# Fitting a helical minibinder to a putative pre-16S rRNA nuclease

How does a binder cover greasy side chains when charged ones sit right beside them? That is the problem posed by our target, a putative pre-16S rRNA nuclease from Verrucomicrobiota, whose site mixes hydrophobic residues with acidic and basic ones. Every structure and binding effect here is inferred by computation, and none is observed.

The target: MSPPPSPHPALGVDYGDSRIGIAATDDFGIMAHPVETIATDGKDPLGRIAAIAAMRKIQTLVIGLPLRLDGSEGDSAKKVRIFAKKLADTLPGIPMLFVDETYTTSDATEKLREAGRKAHKQKHIIDQVAAVEILNRWIGGIS

Our starting binder, 65 residues in two helices: DEEEFLEDLLEAMMEIMERFEERAKRANLNPEEREKYRKEEEEMFRKFSELLIEAIEEAEEEEDQ

Predicted starting complex, target first:
């Protein structure tokens, strides 16, 4: 009996109205690292994600889903799902998972997220760290 | 505050790295897998270093104005 296919490397996606943060895991699912920030209203954000996924031979797409505290979906989550459908249509052979962004796993990453709300120039950095956190949460919390 | 942002970024990176180390300890990689993992680890360090350098350069550009 063969082992199940590995879900790694995986691509973490932090979708926002202005910017999309991208991160990737290693082949073993031990760590994640930033990859890039893509402008949401740029020329071809779906095409860029597809190129990254092809170059890195991505096996799983992991999308952050910002839920309300009661677990319901607000406008942000609805936008994510619309984007995720377009991405899935672009990459139909790659399984897609959602990760709840409601809770943080560390005080330091929460402080960084708050600092990013005030930053003018460092938002692209925050977006990539957020994508790393999505993958980190998936690896550590979902098993 | 640029200094506060850099401190927060460093702190977040350190906490993220701690989780990687914990998972690496639990991994049971054979020698071939371990060598492949070392290459992945180098890329990870490079990518995080690039982000940190970029944040420092952006902070310095604002001070020079």
């Amino acid at each position: 009996m063969s082992p199940p296919p590995s879900p790694h490397p995986a691509l973490g996606v932090d979708y926002g109205d202005s910017r999309i943060g991208i991160a990737a895991t290693d082949d073993f699912g031990i760590m994640a690292h930033p990859v890039e920030t893509i402008a949401t209203d740029g020329k071809d954000p779906l095409g860029r994600i597809a190129a990254i996924a092809a170059m890195r031979k991505i096996q799983t797409l992991v999308i952050g889903l910002p839920l309300r505290l009661d677990g319901s979906e607000g406008d942000s989550a609805k936008k994510v799902r619309i984007f995720a459908k377009k991405l899935a249509d672009t990459l139909p052979g790659i399984p897609m998972l959602f990760v709840d962004e409601t809770y943080t796993t560390s005080d330091a990453t929460e402080k960084l997220r708050e600092a990013g709300r005030k930053a003018h120039k460092q938002k692209h950095i925050i977006d990539q760290v957020a994508a790393v956190e999505i993958l980190n949460r998936w690896i550590g919390g979902i098993s | 505050d640029e200094e506060e942002f850099l401190e927060d970024l460093l702190e977040a990176m350190m906490e993220i790295m701690e989780r990687f180390e914990e998972r690496a300890k639990r991994a049971n990689l054979n020698p071939e897998e371990r060598e492949k993992y070392r290459k992945e680890e180098e890329e990870m360090f490079r990518k995080f270093s690039e982000l940190l350098i970029e944040a420092i350069e952006e902070a310095e550009e604002e001070e020079d104005q």

Each design makes swaps in the baseline, the best binder so far. Swapped residues always belong to the binder, and the partners they touch to the target.

## E11D, Y37S and E40D

Glu11 rests on the target's Ala108, Tyr37 covers Phe28, Ile30 and Met31, and Glu40 hydrogen-bonds to the backbone of Asp27. How does shortening all three affect binding?

Predicted binding suffers. Asp11 and Ser37 hardly reach their partners, while Asp40 loses the hydrogen bond and lies near both Asp26 and Asp27. Lost packing and charge repulsion probably share the blame.

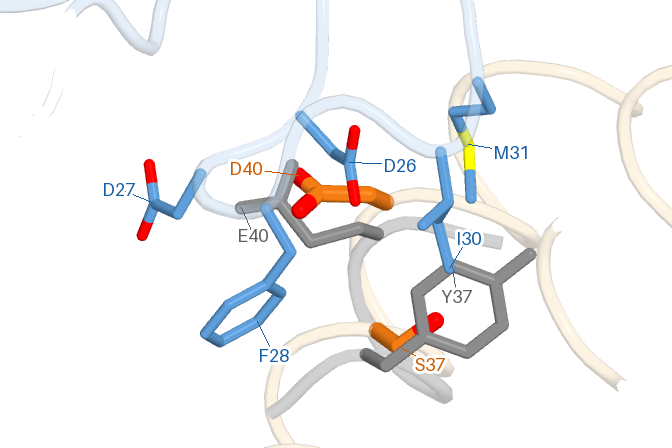
E40D and Y37S beside Asp26, Asp27, Phe28, Ile30 and Met31, with old side chains gray, new ones orange and target residues blue. Only one of the repeated predictions is pictured each time, with dashes for its possible hydrogen bonds; the text goes by what most predictions agree on, which may be fewer bonds.

## F5R, A24R and L51Y

Phe5 lies against the target's Leu112, Gln122 and Ile126, Ala24 grazes Ile30, and Leu51 meets Pro34, Ile125 and Gln128. Does this design retain less affinity?

Yes, far less, by prediction. The binder shifts, with Arg5 on Ala115, Arg24 on Ile30 and Tyr51 hydrogen-bonding to the backbone of Leu112 and Gly116. The new bonds apparently cannot repay the disrupted packing.

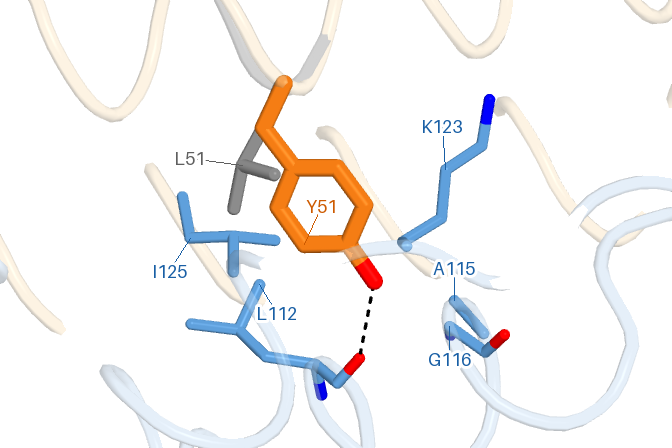
L51Y near the target's Leu112, Gly116 and Ile125, with the old binder laid onto the new pose.

## Y37F

Tyr37 covers the target's Phe28, Ile30 and Met31. Does removing its hydroxyl weaken or strengthen the grip?

It strengthens the modelled grip, and this design becomes the baseline. Phe37 keeps those partners and adds Asp26. A plain ring probably suits this greasy loop because it has no hydroxyl to strip of water. Contacts also rearrange along the binder's first helix, so the cause may not be wholly local.

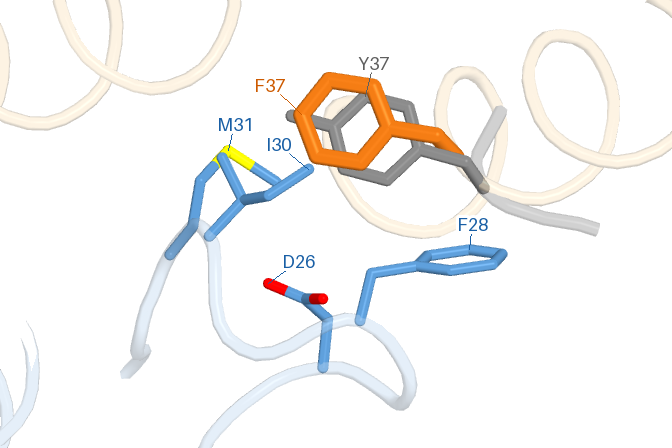
Y37F among the target's Asp26, Phe28, Ile30 and Met31.

## D1Y, E11K and E40L

Asp1 brushes the target's Lys118, Glu11 now leans on Lys111, and Glu40 sits by Asp26 and Asp27. Is replacing these acids likely to gain or lose affinity?

A large loss is predicted, and no reliable binding arrangement emerges. Without contacts we can only guess: Lys11 may repel Lys111, and Leu40 offers the aspartates no polar partner.

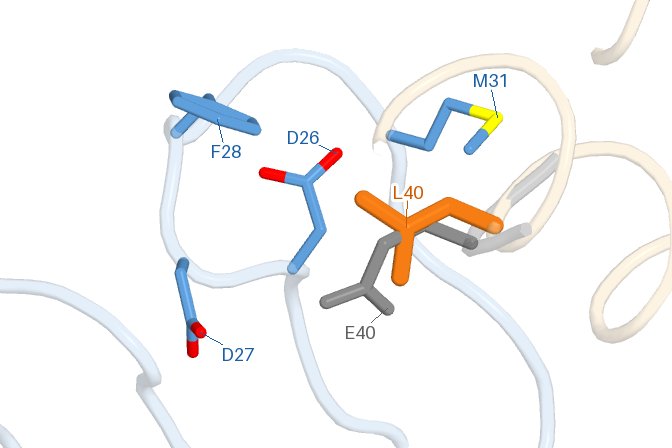
E40L beside the target's Asp26, Asp27, Phe28 and Met31.

## M44T

Met44 touches the target's Met31 and His33. What happens to binding with the smaller threonine?

Computed binding stays about where it is, and we keep the baseline. Thr44 reaches the same partners, suggesting that methionine's length is dispensable.

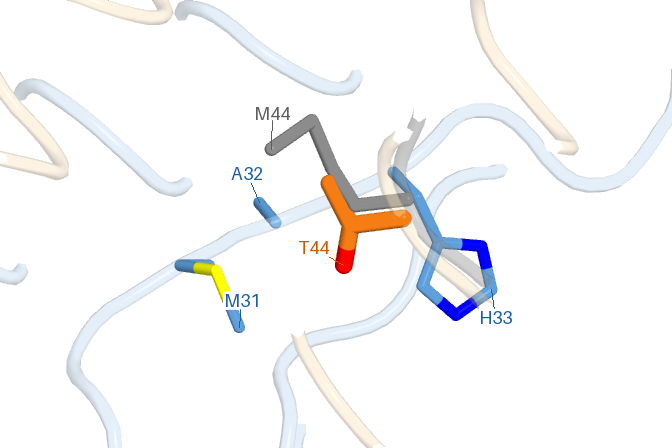
M44T next to the target's Met31, Ala32 and His33.

## E33I, E58N and E62R

Glu33 rests on the target's Phe28, Glu58 touches Gln122, and Glu62 hydrogen-bonds to the backbone of Lys121. Do these swaps make a stronger or weaker candidate?

Much weaker, the prediction suggests. The binder moves: Ile33 keeps Phe28 and Asn58 meets Lys121, but Arg62 finds no lasting partner. Trading acids for a net positive change near a lysine is plausibly costly.

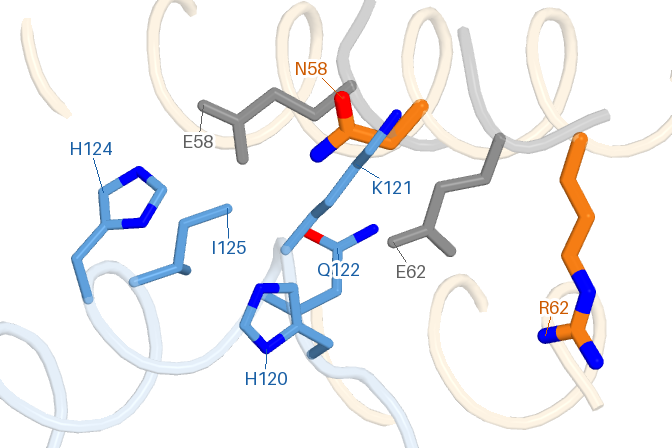
E58N and E62R near the target's Lys121, Gln122 and His124.

## F20R, F37M and A55I

Phe20 contacts the target's Met31, Ala32, Val132 and Asn136, Phe37 covers the Phe28 loop, and Ala55 skims Gln122 and Ile125. What is the effect on binding?

It suffers badly in the model. Met37 keeps the ring's partners and Ile55 reaches Ile125, but Arg20 holds only Met31. Charge in that largely nonpolar patch is a likely culprit, though it is not tested alone.

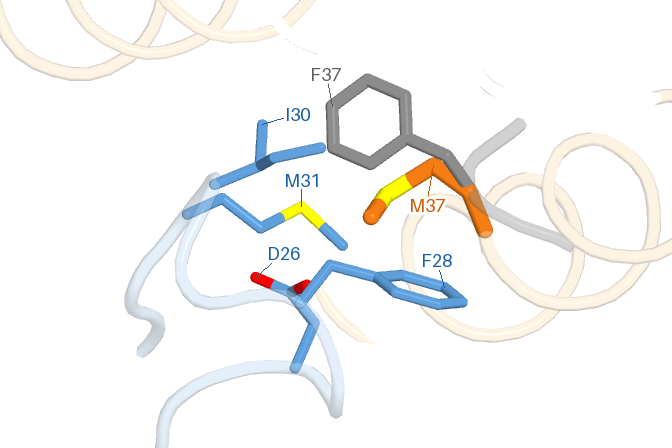
F37M against the target's Asp26, Phe28, Ile30 and Met31.

## F5M, R23F and F37W

Phe5 now touches the target's Ala115, Ala119, Gln122 and Ile126. Arg23 hydrogen-bonds to Asn136 and the Ile30 backbone, and Phe37 lies over the same loop. Is less affinity retained?

Yes, much less is expected, and the binder cannot be placed with confidence. Phenylalanine cannot make arginine's hydrogen bonds, but either of the other swaps could also contribute.

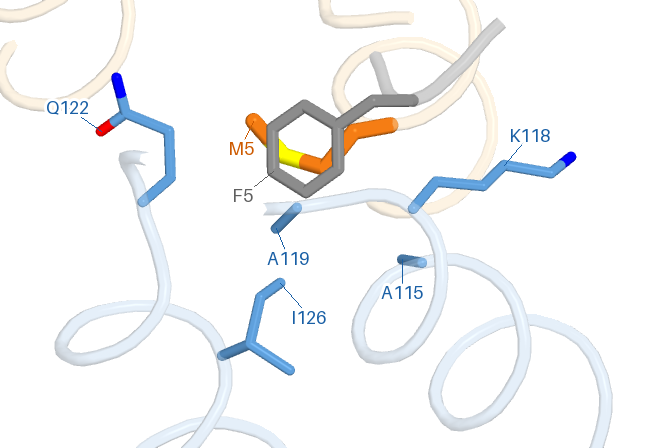
F5M near the target's Ala115, Ala119, Gln122 and Ile126.

## D1E, F5W and A12D

Asp1 grazes the target's Lys118, Phe5 sits between Ala115 and Ile126, and Ala12 tucks against Ala108 and Leu112. Does the grip tighten or loosen?

The predicted grip loosens sharply. Glu1 has no stable partner, and Trp5 keeps only Gln122. Asp12 hydrogen-bonds to Thr109 but approaches Glu133, so repulsion may compound the lost packing.

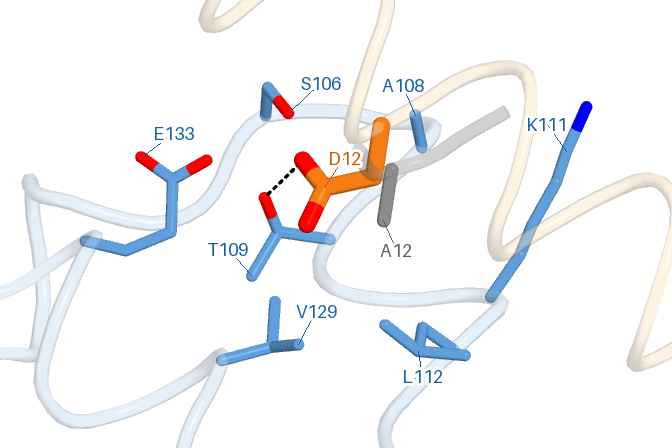
A12D among the target's Ala108, Thr109, Leu112 and Glu133.

## D1T, K36Q and F48K

Asp1 is marginal at the target's Lys118, Lys36 forms a salt bridge with Asp27, and Phe48 presses on Pro34 and Val132. Should we expect affinity to rise or fall?

We should expect a steep fall, with no dependable model of the complex. Glutamine cannot form the salt bridge, and Lys48 would bring charge to a nonpolar surface. Either might explain it.

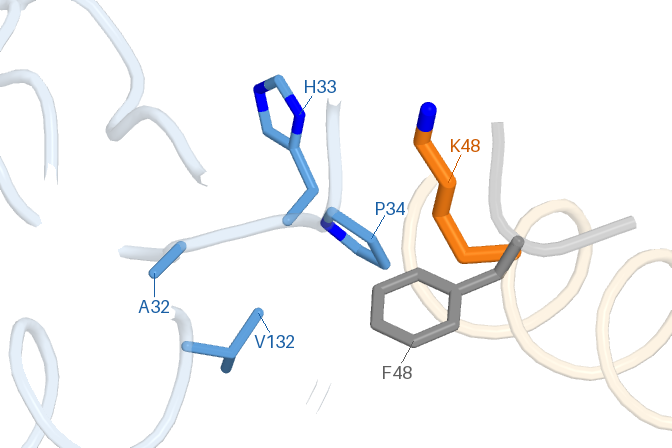
F48K by the target's His33, Pro34 and Val132.

## E43L, F48W and A55K

Glu43 lightly touches the target's His33 and Arg56, Phe48 meets Pro34 and Val132, and Ala55 just reaches Gln122 and Ile125. What becomes of binding?

It decreases greatly in the prediction, and the binder's position is uncertain. Tryptophan may be too bulky, or Lys55 unwelcome beside Ile125, but we have no contacts to decide.

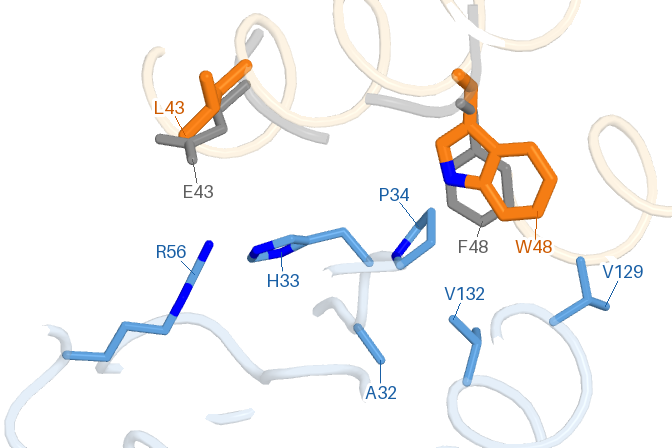
F48W and E43L near the target's His33, Pro34, Arg56 and Val132.

## A12H, E33P and K47H

Ala12 nestles by the target's Ala108 and Leu112, Glu33 touches Phe28, and Lys47 lies along His33 and Pro34, close to Arg56. Is this a stronger or weaker candidate?

It seems far weaker, with no trustworthy computed placement. Histidine could crowd position 12, and proline could disturb the binder's second helix, though both remain guesses.

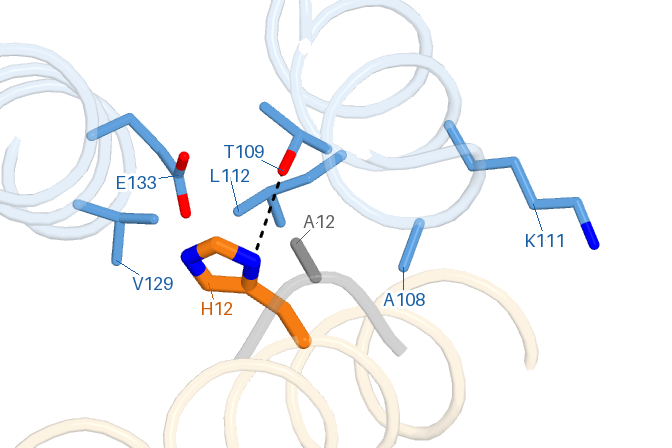
A12H near the target's Ala108, Thr109 and Leu112.

## R19L, M44T and A59V

In this baseline Arg19 only skims the target's Ser106 and Asn136, Met44 contacts Met31 and His33, and Ala59 grazes Gln122. How does binding respond?

Predicted binding improves, and all three swaps carry forward. Leu19 settles against Asn136, Thr44 keeps methionine's partners, and Val59 remains peripheral. Since M44T alone changes little, replacing an underused charge at position 19 is a plausible but unproven explanation.

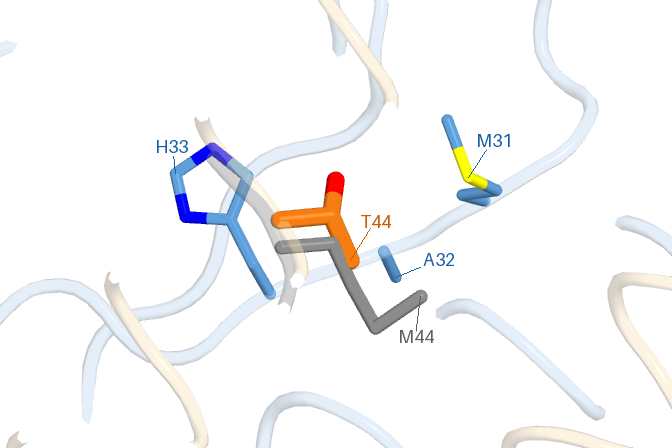
M44T alongside the target's Met31, Ala32 and His33.

## E40Q, K47L and E54Q

Glu40 hydrogen-bonds to the backbone of the target's Asp27 while facing its negative charge. Lys47 lies on His33 and Pro34 near the positive Arg56, and Glu54 hydrogen-bonds to His124. Does neutralizing them leave less affinity?

No, the design is predicted to hold more, and it becomes the baseline. Gln40 keeps the backbone bond and adds one to the Asp27 side chain, Leu47 rests on His33, and Gln54 still bonds to His124. Relief from like-charge repulsion probably helps, although no single swap can claim the credit.

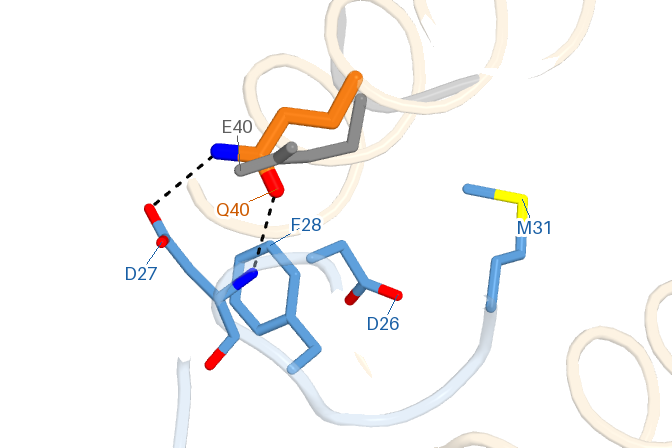
E40Q beside the target's Asp26, Asp27, Phe28 and Met31.

## L9V, E11A and F37W

Leu9 meets the target's Leu112 and Ile125, Glu11 touches Ala108, and Phe37 spans Asp26, Phe28, Ile30 and Met31. Is the grip weakened or strengthened?

It is greatly weakened in the model. Val9 keeps its partners, Ala11 scarcely reaches Ala108, and Trp37 hydrogen-bonds to Asp26. These local changes explain little, but the binder's distant Glu58 and Glu62 lose their hydrogen bonds, hinting at a poorer overall fit.

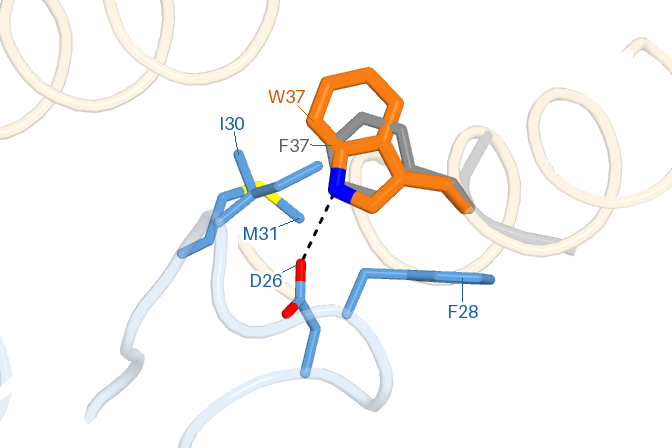
F37W among the target's Asp26, Phe28, Ile30 and Met31.

## F48V, V59I and E62K

Phe48 covers the target's His33, Pro34 and Val132, Val59 brushes Gln122, and Glu62 touches Lys121 and hydrogen-bonds to Gln122. Is affinity likely to be gained or lost?

A heavy loss is predicted. Val48 only grazes Pro34, Ile59 stays marginal, and Lys62 withdraws from Lys121 and loses the hydrogen bond. A packing gap and a reversed charge are both credible causes.

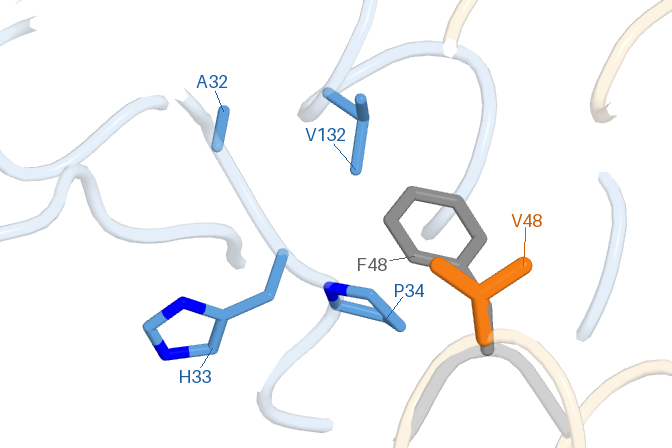
F48V facing the target's His33, Pro34 and Val132.

## E11I, A12L and L51Y

Glu11 and Ala12 both rest on the target's Ala108, while Leu51 sits against Pro34 and Ile125. What happens to binding?

Computed binding drops sharply. Ile11 hardly meets Ala108, yet Leu12 adds Thr109 and Val129, and Tyr51 hydrogen-bonds to Gln128. The extra bulk may prop the surfaces apart, since the binder's Ile16 loses Val132.

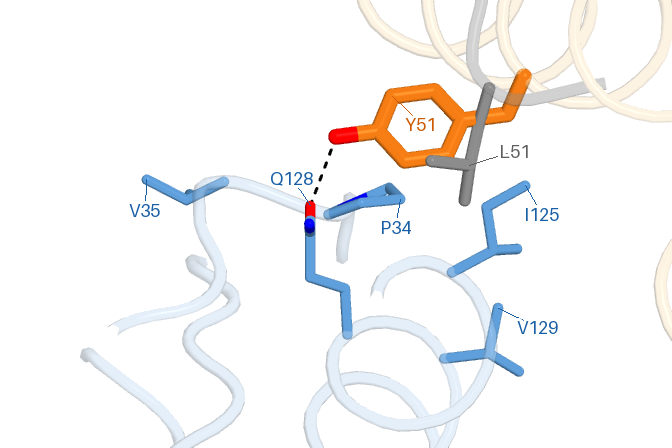
L51Y near the target's Pro34, Ile125 and Gln128.

## F5I

Phe5 now nestles among the target's Leu112, Ala115, Gly116, Ala119, Gln122 and Ile126. Does isoleucine make a stronger or weaker candidate?

Weaker, by prediction, so the baseline stands. Ile5 reaches only Lys118 and Ala119, and the binder's Asp8 and Leu9 lose Leu112. Being greasy appears insufficient: phenylalanine's size and flat shape probably matter, consistent with the setbacks in designs carrying arginine, methionine or tryptophan here.

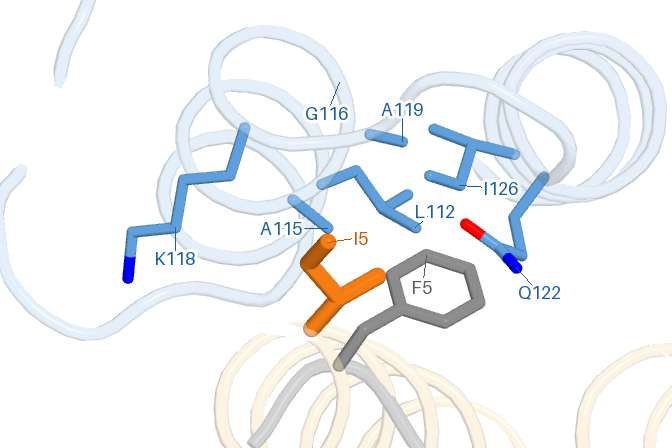
F5I near the target's Leu112, Ala115, Lys118, Ala119, Gln122 and Ile126.

## What does this target want?

The best design carries Y37F, R19L, M44T, A59V, E40Q, K47L and E54Q. It is predicted to bind far better than the start, with a confidently modelled interface.

Its sequence: DEEEFLEDLLEAMMEIMELFEERAKRANLNPEEREKFRKQEEETFRLFSELLIQAIEEVEEEEDQ

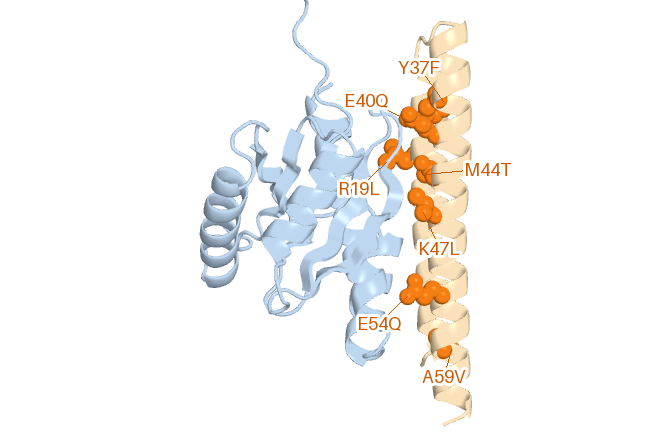
The whole final complex, with the target pale blue, the binder pale orange and side chains that differ from the start as orange spheres.

The predictions favor phenylalanine at binder position 5, between the target's Leu112 and Ile126, and at position 37, over Phe28, Ile30 and Met31. Single swaps support both choices. Combined swaps suggest, less firmly, keeping Phe20 against Met31, Phe48 against Pro34 and Val132, a small Ala12 by Ala108, and Leu51 by Ile125. Position 44 accepts methionine or threonine.

Around this core, the favored binder has leucines at 19 and 47 and well-matched polar groups: Arg23 for the target's Ile30 backbone and Asn136, Lys36 and Gln40 for Asp27, Gln54 and Glu58 for His124, and Glu62 for Lys121 and Gln122. The predictions argue against charges in the greasy patches, like charges facing each other, and extra bulk where the fit is already close, even when it brings a new hydrogen bond.